# Side-chain requirements of a minibinder against an SCP2 domain-containing protein

The target was an SCP2 domain-containing protein from Eubacteriales.

Target sequence: MVSSDFASIYKAVRERVSKASFPNLFMATQITIDEAYPMYVRVEEGEAEVAPYEYNDASFYIDAKAADFCRILNGKKSVYDGIADGSVRINGDAQRAIIFVKAVFG

Starting binder sequence: SLSIEEEIRLFSETIGRAMSNFGAKRARDLAEGASGELTEQQRLFLQLMRSEIRDFPAYIPARLQ

Modelled complex:
Amino acid sequence: MVSSDFASIYKAVRERVSKASFPNLFMATQITIDEAYPMYVRVEEGEAEVAPYEYNDASFYIDAKAADFCRILNGKKSVYDGIADGSVRINGDAQRAIIFVKAVFG
Amino acid sequence: SLSIEEEIRLFSETIGRAMSNFGAKRARDLAEGASGELTEQQRLFLQLMRSEIRDFPAYIPARLQ
């Protein structure tokens, strides 16, 4: 389904974000895969932009290894388990991160 | 498609597993000398769990109608 290369992961995140609803959320996050491959999601007034680039001064940051993130995207591991065991690391604005995680990965 | 009863079971199992994994990791960290303070990641996890648990019961009564 989703393979562990960056392009496949990026496409899966874009698709999930496009299907999510973000009422009254203003945020940006950088998701970095394998400490090397960034993407960002910016949400403003209910519209989301996803691009495979770094984002300066994001509201929060998500870090994961490709294999771990792929298991979550394929439904083989819950995002809650990933955050609990540290395979998905989140740093920054907790309130915005919770809203985003519930909408995209929950 | 899942019945409401299966949705309750799946939610309970998913949240329960995550809480158990969190507790086991805390226990290992403390045994290895970590402080008893919650890290920012751990605080975020607990806030996320509180949010999901809060929302689910309110959702279920509406769905049982």

All structures and binding outcomes came from computed models of the complex, and none was measured.

## The helical face and its margins

The first variant combined p.Glu40Gln, p.Gln47Leu and p.Ala62Arg in binder helix 2, and predicted binding fell far below that of the starting design, the initial reference. Of these positions, only Gln47 had grazed the target, at Ala94 and Ile98. The variant could not be placed reliably, which such sparse contacts did not explain.

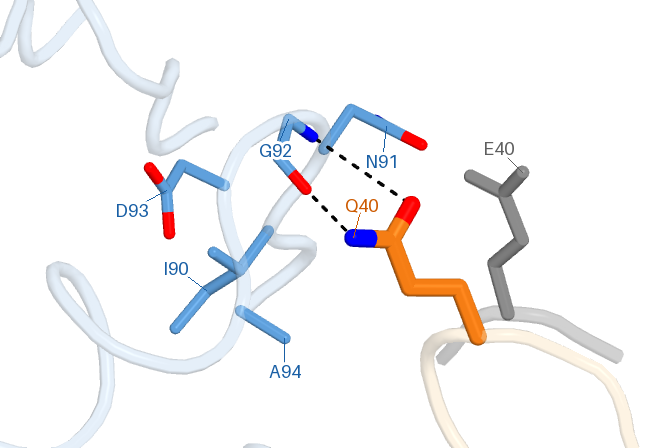
The p.Glu40Gln swap near target Gly92 and Asp93, with the old side chain gray, the new one orange and target residues blue. Throughout, dashed lines are the polar contacts of just the one model drawn; some don't hold up in repeat predictions, and the text doesn't count them.

The mutant carrying p.Asn21Asp, p.Gln41Met, p.Phe45Asn and p.Glu52Leu was expected to bind far less avidly than the reference. Binder Asn21 had hydrogen-bonded to target Asp81, Glu52 to target Tyr80, and Gln41 to the target backbone at Ile83, Val88 and Ile90. No dependable complex emerged, plausibly because the replacements could not preserve these bonds.

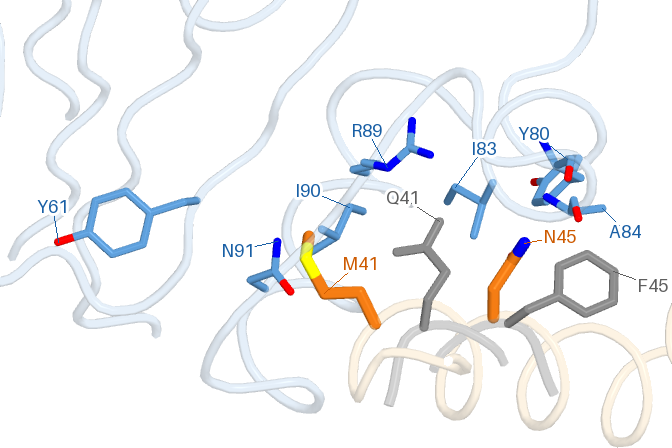
The p.Gln41Met and p.Phe45Asn swaps on the reference pose, near target Tyr80, Ile83 and Ile90.

The computed effect of p.Leu10Gln, p.Ile15Met and p.Glu40Gln was strongly negative. Neither the helix 1 positions, 10 and 15, nor binder Glu40 had engaged the target steadily, so the contacts offered no reason why the binding mode became uncertain.

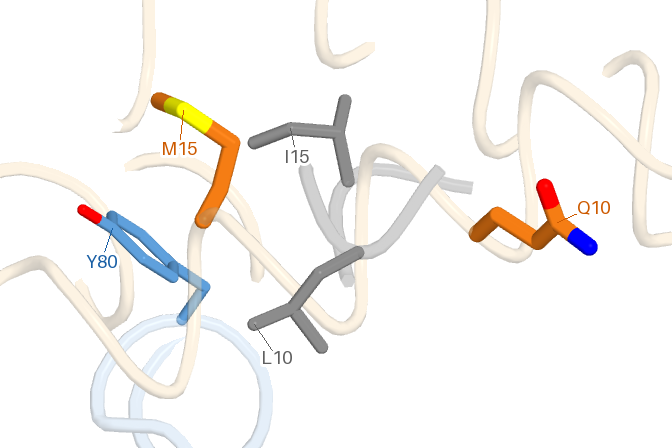
The p.Ile15Met and p.Leu10Gln swaps on the reference pose, with target Tyr80.

With p.Gln41Trp, p.Leu48Tyr and p.Glu52Trp in helix 2, the design ended up a much weaker predicted binder. Binder Leu48 had nestled against target Tyr80, Ile98 and Lys102. The models settled on no convincing arrangement, perhaps because the rings crowded the interface and displaced hydrogen bonds.

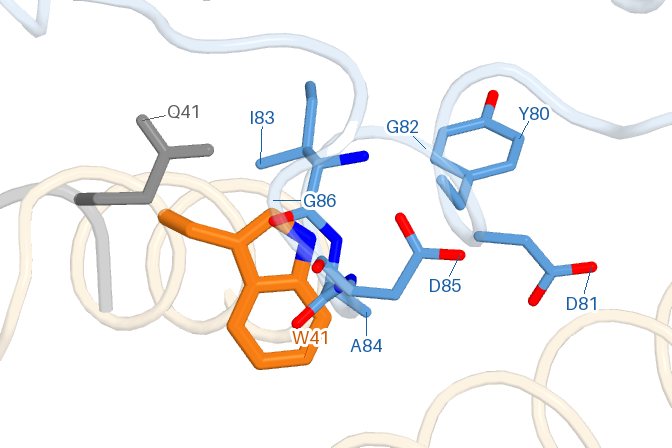
The p.Gln41Trp swap on the reference pose, near target Ile83 and Ala84.

For p.Thr14Lys, p.Lys25Met, p.Leu44Glu and p.Leu48Phe, modelled binding worsened sharply. Leu44 of binder helix 2 had covered target Ile83, Ile90 and Ala94. Burying a carboxylate on that nonpolar patch would probably be costly, although no trustworthy structure was available to show it.

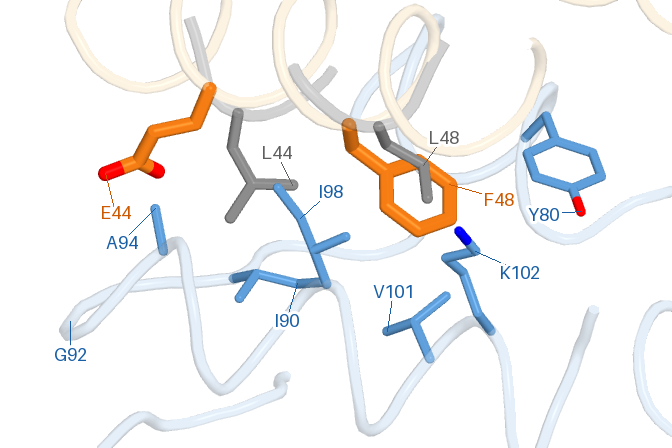
The p.Leu48Phe and p.Leu44Glu swaps on the reference pose, near target Tyr80, Ile90 and Ile98.

The p.Arg17Leu, p.Ala18Leu and p.Phe45Gln mutant was predicted to bind much less tightly than the reference. In helix 1, binder Arg17 had rested on target Asp81, while Ala18 met target Tyr80 and formed a backbone hydrogen bond with Asp81. Docking became uncertain, possibly because leucine obstructed this close approach or because the binder lost its Phe45 ring.

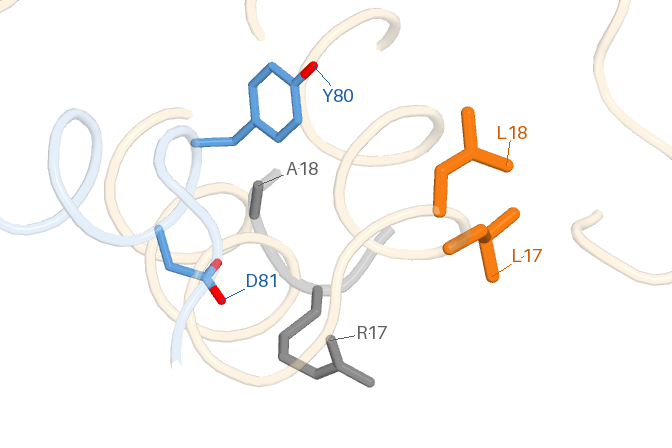
The p.Ala18Leu and p.Arg17Leu swaps on the reference pose, beside target Tyr80 and Asp81.

## Helix 2 and the surface around target Ile83

The predicted effect of p.Gln41Glu, p.Phe45Tyr, p.Gln47Met and p.Glu52Ser was severely negative. A glutamine amide can donate hydrogen bonds to backbone carbonyls, whereas charged glutamate cannot. That difference at binder position 41 may have contributed to the absence of a credible complex.

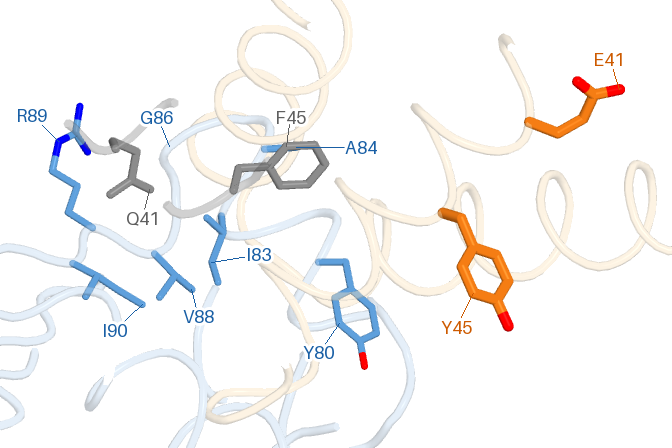
The p.Gln41Glu and p.Phe45Tyr swaps on the reference pose, near target Ile83, Val88 and Ile90.

Swapping in p.Leu44Pro, p.Ser51Lys and p.Asp55Ser left a far weaker binder in the models. Target Lys102 had made a hydrogen bond with binder Ser51 and a salt bridge with Asp55. The new geometry was unresolved, but lysine could have repelled Lys102, and proline could have distorted helix 2.

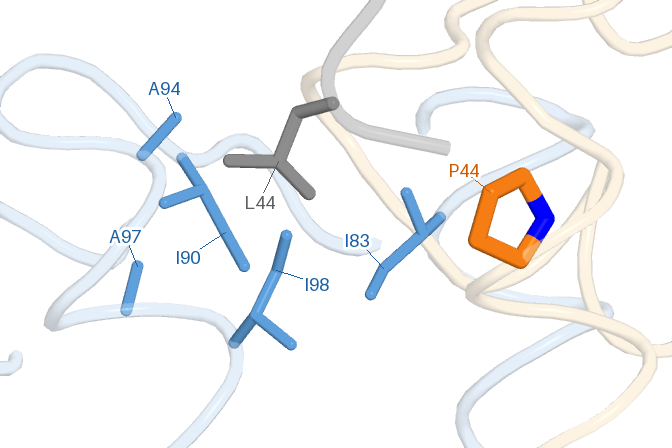
The p.Leu44Pro swap on the reference pose, near target Ile83, Ile90 and Ala94.

With p.Lys25Gln, p.Gln41Tyr, p.Phe45Arg and p.Asp55Pro, computed binding deteriorated greatly. Binder Phe45 had lain against target Tyr80, Ile83 and Ala84, a largely hydrophobic site unlikely to suit arginine. The binder also lost its salt-bridging aspartate and found no reliable orientation.

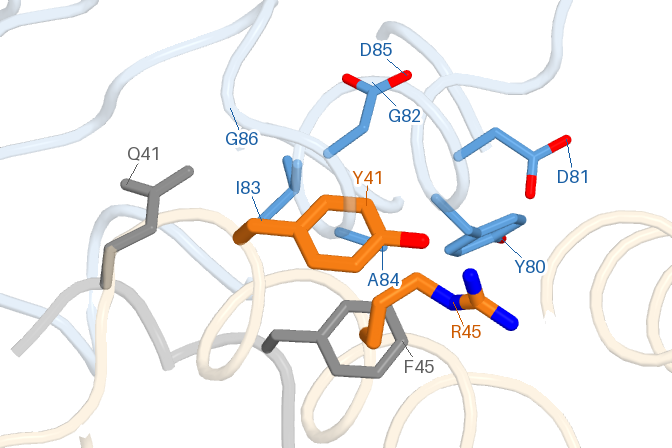
The p.Gln41Tyr and p.Phe45Arg swaps on the reference pose, near target Tyr80, Ile83 and Ala84.

The mutant bearing p.Lys25Leu, p.Gln41Ala, p.Leu44Val and p.Gln47Met was expected to bind far more weakly than the reference. Binder Ala41 lacked glutamine's bonds to the target backbone, Val44 reached only target Ile83, and Phe45 lost contact with that residue. Binder Leu25 added target Ala84, and Met47 settled onto target Ala94 and Ile98, but this peripheral packing apparently could not offset the central losses.

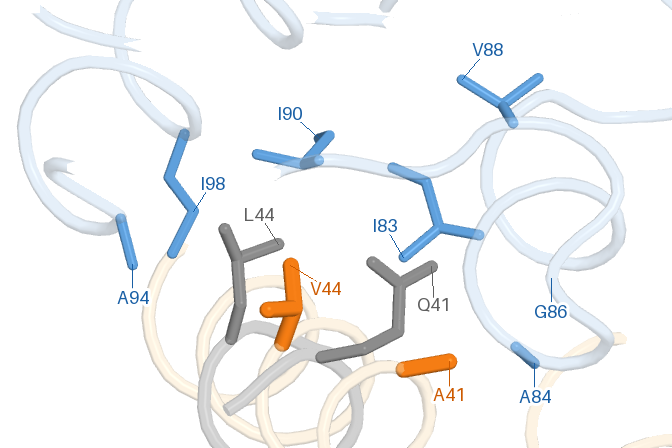
The p.Leu44Val and p.Gln41Ala swaps near target Ile83, Val88 and Ile90.

The modelled effect of p.Lys25Leu, p.Leu44Lys, p.Gln47Ser and p.Met49Ala was heavily negative. Binder position 44 again brought a charge to a nonpolar patch, and alanine removed most of the side chain that had met target Tyr80. Either might explain why no definite binding mode appeared.

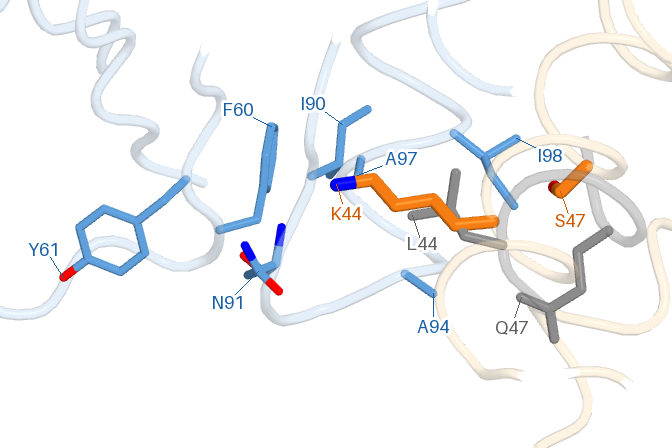
The p.Leu44Lys and p.Gln47Ser swaps on the reference pose, near target Ile90, Ala94 and Ile98.

Introducing p.Thr14Ile, p.Asn21Ile and p.Gln41Asn produced a much weaker predicted binder. Asparagine kept an amide at binder position 41 but was one methylene shorter, perhaps too short to reach the target backbone. The complex was too uncertain to confirm this or to exclude the helix 1 swaps.

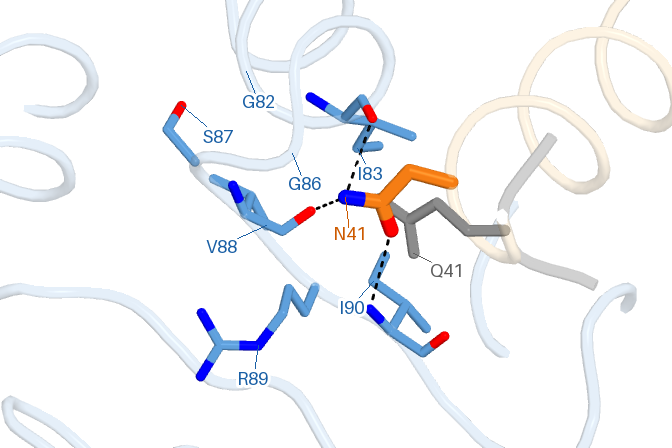
The p.Gln41Asn swap near target Ile83, Val88 and Ile90.

For p.Gln41Tyr, p.Phe45Lys and p.Glu52Phe, predicted binding dropped steeply. Rings replaced two hydrogen-bonding binder side chains, while a charge replaced a packing ring. This reversal probably mismatched the target surface, and the binder could not be positioned with confidence.

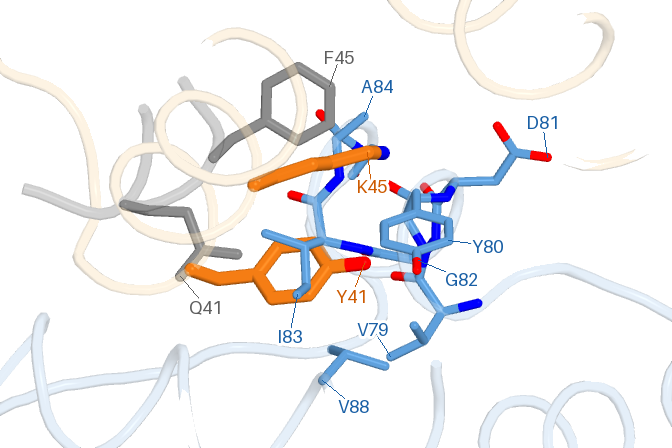
The p.Gln41Tyr and p.Phe45Lys swaps on the reference pose, near target Tyr80, Ile83 and Val88.

The p.Phe22Met, p.Gln41Trp, p.Phe45Tyr and p.Asp55Tyr mutant was computed to bind far less avidly than the reference, still the starting design. Binder Phe22 had only brushed target Ala84, so losing the Gln41 bonds and the Asp55 salt bridge seemed likelier causes of the ill-defined complex.

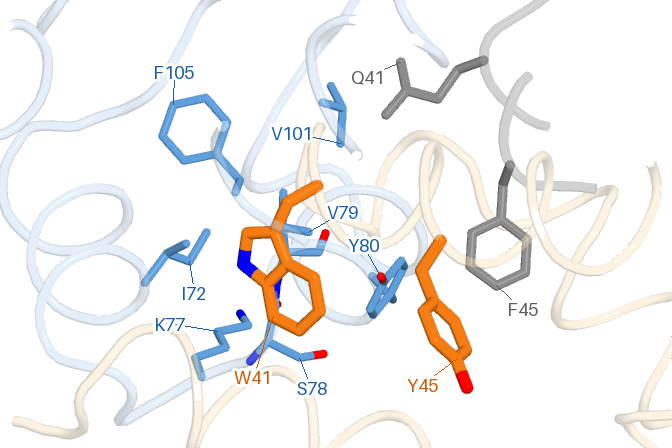
The p.Gln41Trp and p.Phe45Tyr swaps on the reference pose, with target Val79, Tyr80 and Val101.

## Both helices around target Tyr80 and Ile98

The predicted effect of p.Thr14Ile, p.Ile15Met, p.Gly23Arg and p.Glu40Gln was positive, and this variant became the reference. In binder helix 1, Ile14 kept threonine's contact with target Tyr80, and the longer Met15 newly reached the same residue. Binder Gln40 gained a hydrogen bond to the backbone of target Gly92, while Arg23 made no lasting contact. Fuller burial of Tyr80 and the added bond may have helped, but Ile14, Met15 and Gln40 had each appeared in poorer variants, so none could be credited alone.

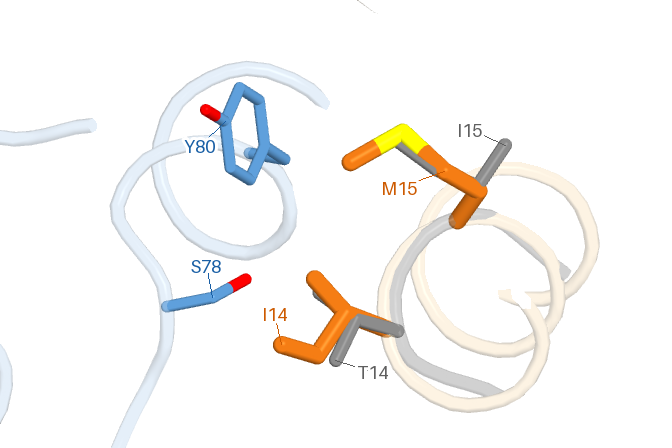
The p.Thr14Ile and p.Ile15Met swaps beside target Ser78 and Tyr80.

Adding p.Asn21Val, p.Gln47Leu and p.Pro57Ser gave a stronger predicted binder, which was carried forward as the reference. Binder Val21 exchanged a hydrogen bond to target Asp81 for packing against Ala84 and Asp85, and Leu47 rested on target Ile98, which glutamine had only skimmed. Better nonpolar contact was a plausible cause. Binder Ser57 had no steady partner, although removing proline might have favored the helix.

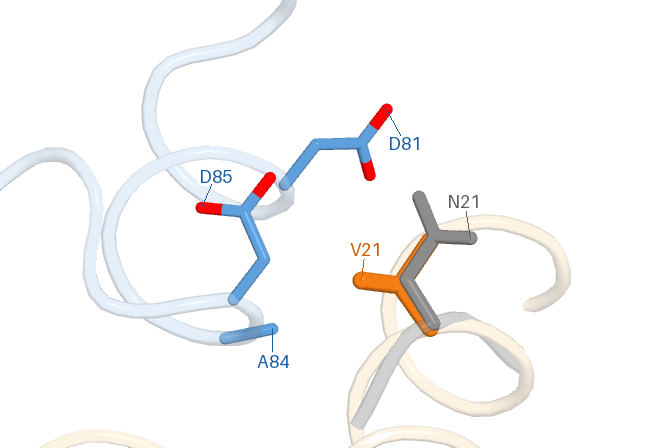
The p.Asn21Val swap near target Asp81, Ala84 and Asp85.

With p.Phe45Tyr, p.Leu48Asp and p.Arg54Ser in helix 2, modelled binding fell far below the new reference. Binder Leu48 had contacted target Tyr80, Ile98, Val101 and Lys102, whereas Arg54 had no consistent contact. No secure placement was found, plausibly because aspartate would have to shed water to enter that hydrophobic site.

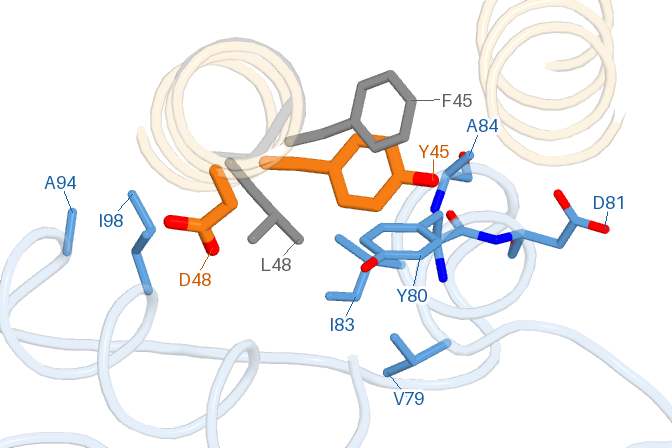
The p.Leu48Asp and p.Phe45Tyr swaps on the reference pose, near target Tyr80, Ile83 and Ile98.

## The rim near target Lys102 and Asp81

The p.Leu47Arg, p.Glu52Met and p.Asp55Tyr mutant was expected to bind less avidly than the reference. Binder Arg47 lay along target Gln95 and Ile98, and Met52 still met target Tyr80 and Lys102, but the hydrogen bond to Tyr80 and the salt bridge to Lys102 disappeared. Binder Phe45, Leu48 and Ser51 also lost packing against target Tyr80, Val101 and Lys102, respectively, suggesting that helix 2 sat less snugly.

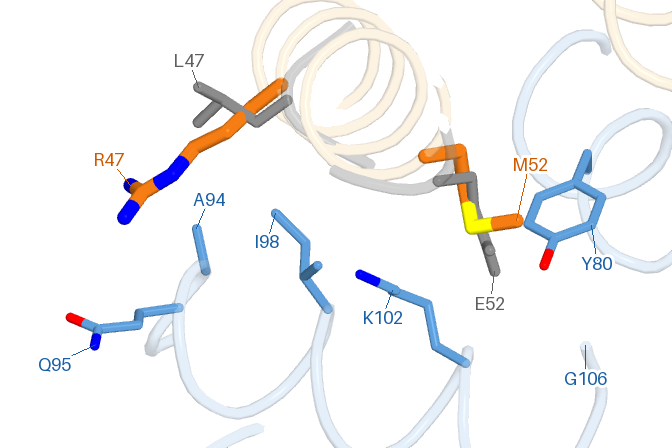
The p.Glu52Met and p.Leu47Arg swaps near target Tyr80, Gln95, Ile98 and Lys102.

The computed effect of p.Ile14Tyr, p.Arg17Val, p.Val21Leu and p.Glu52Tyr was negative. Binder Tyr52 retained packing against target Tyr80 and Lys102 and reached Gly106, hydrogen-bonding to its backbone instead of to Tyr80. In helix 1, Tyr14 and Val17 scarcely met target Tyr80 and Asp81, respectively, while Leu21 shifted from target Ala84 and Asp85 to Asp81. The new contacts apparently did not repay those surrendered.

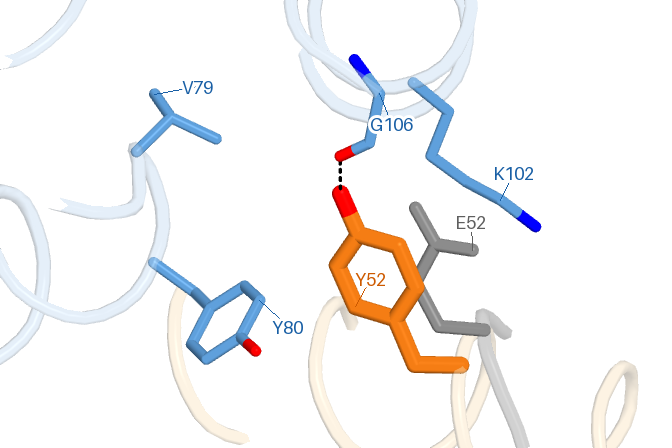
The p.Glu52Tyr swap near target Tyr80, Lys102 and Gly106.

## The interface as a whole

The best design carried p.Thr14Ile, p.Ile15Met, p.Asn21Val, p.Gly23Arg, p.Glu40Gln, p.Gln47Leu and p.Pro57Ser. Its interface was modelled with confidence, and its predicted binding was far better than that of the starting design.

Final binder sequence: SLSIEEEIRLFSEIMGRAMSVFRAKRARDLAEGASGELTQQQRLFLLLMRSEIRDFSAYIPARLQ

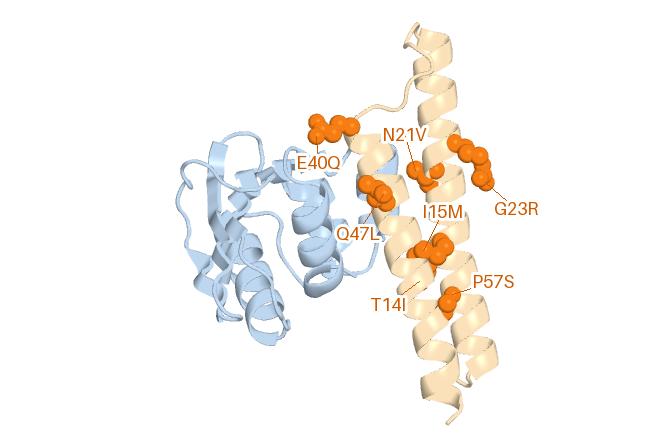
The final complex, with the target pale blue, the binder pale orange and side chains that differ from the start as orange spheres.

Because swaps always came in groups, preferences at single positions remained inferences. The predictions favored a nonpolar enclosure of target Tyr80 by binder Ile14, Met15, Ala18, Phe45, Leu48 and Met49. Aliphatic binder residues extended it, with Val21 against target Ala84 and Asp85, Leu44 against Ile90 and Ala94, and Leu47 against Ile98.

They also favored keeping specific polar partners: binder Gln41 for the target backbone at Ile83, Val88 and Ile90, Glu52 for target Tyr80, and Ser51 and Asp55 for target Lys102. The long binder side chains Arg17 and Lys25 remained against target Asp81 and Asp85.

Every variant that altered binder Gln41, Leu44, Phe45, Leu48, Glu52 or Asp55 was predicted to bind worse. The models thus argued against charges at 44, 45 or 48, proline in the contacting stretch of helix 2, and even conservative replacement of Gln41. They favored leaving this core intact and adding modest hydrophobic contacts around it.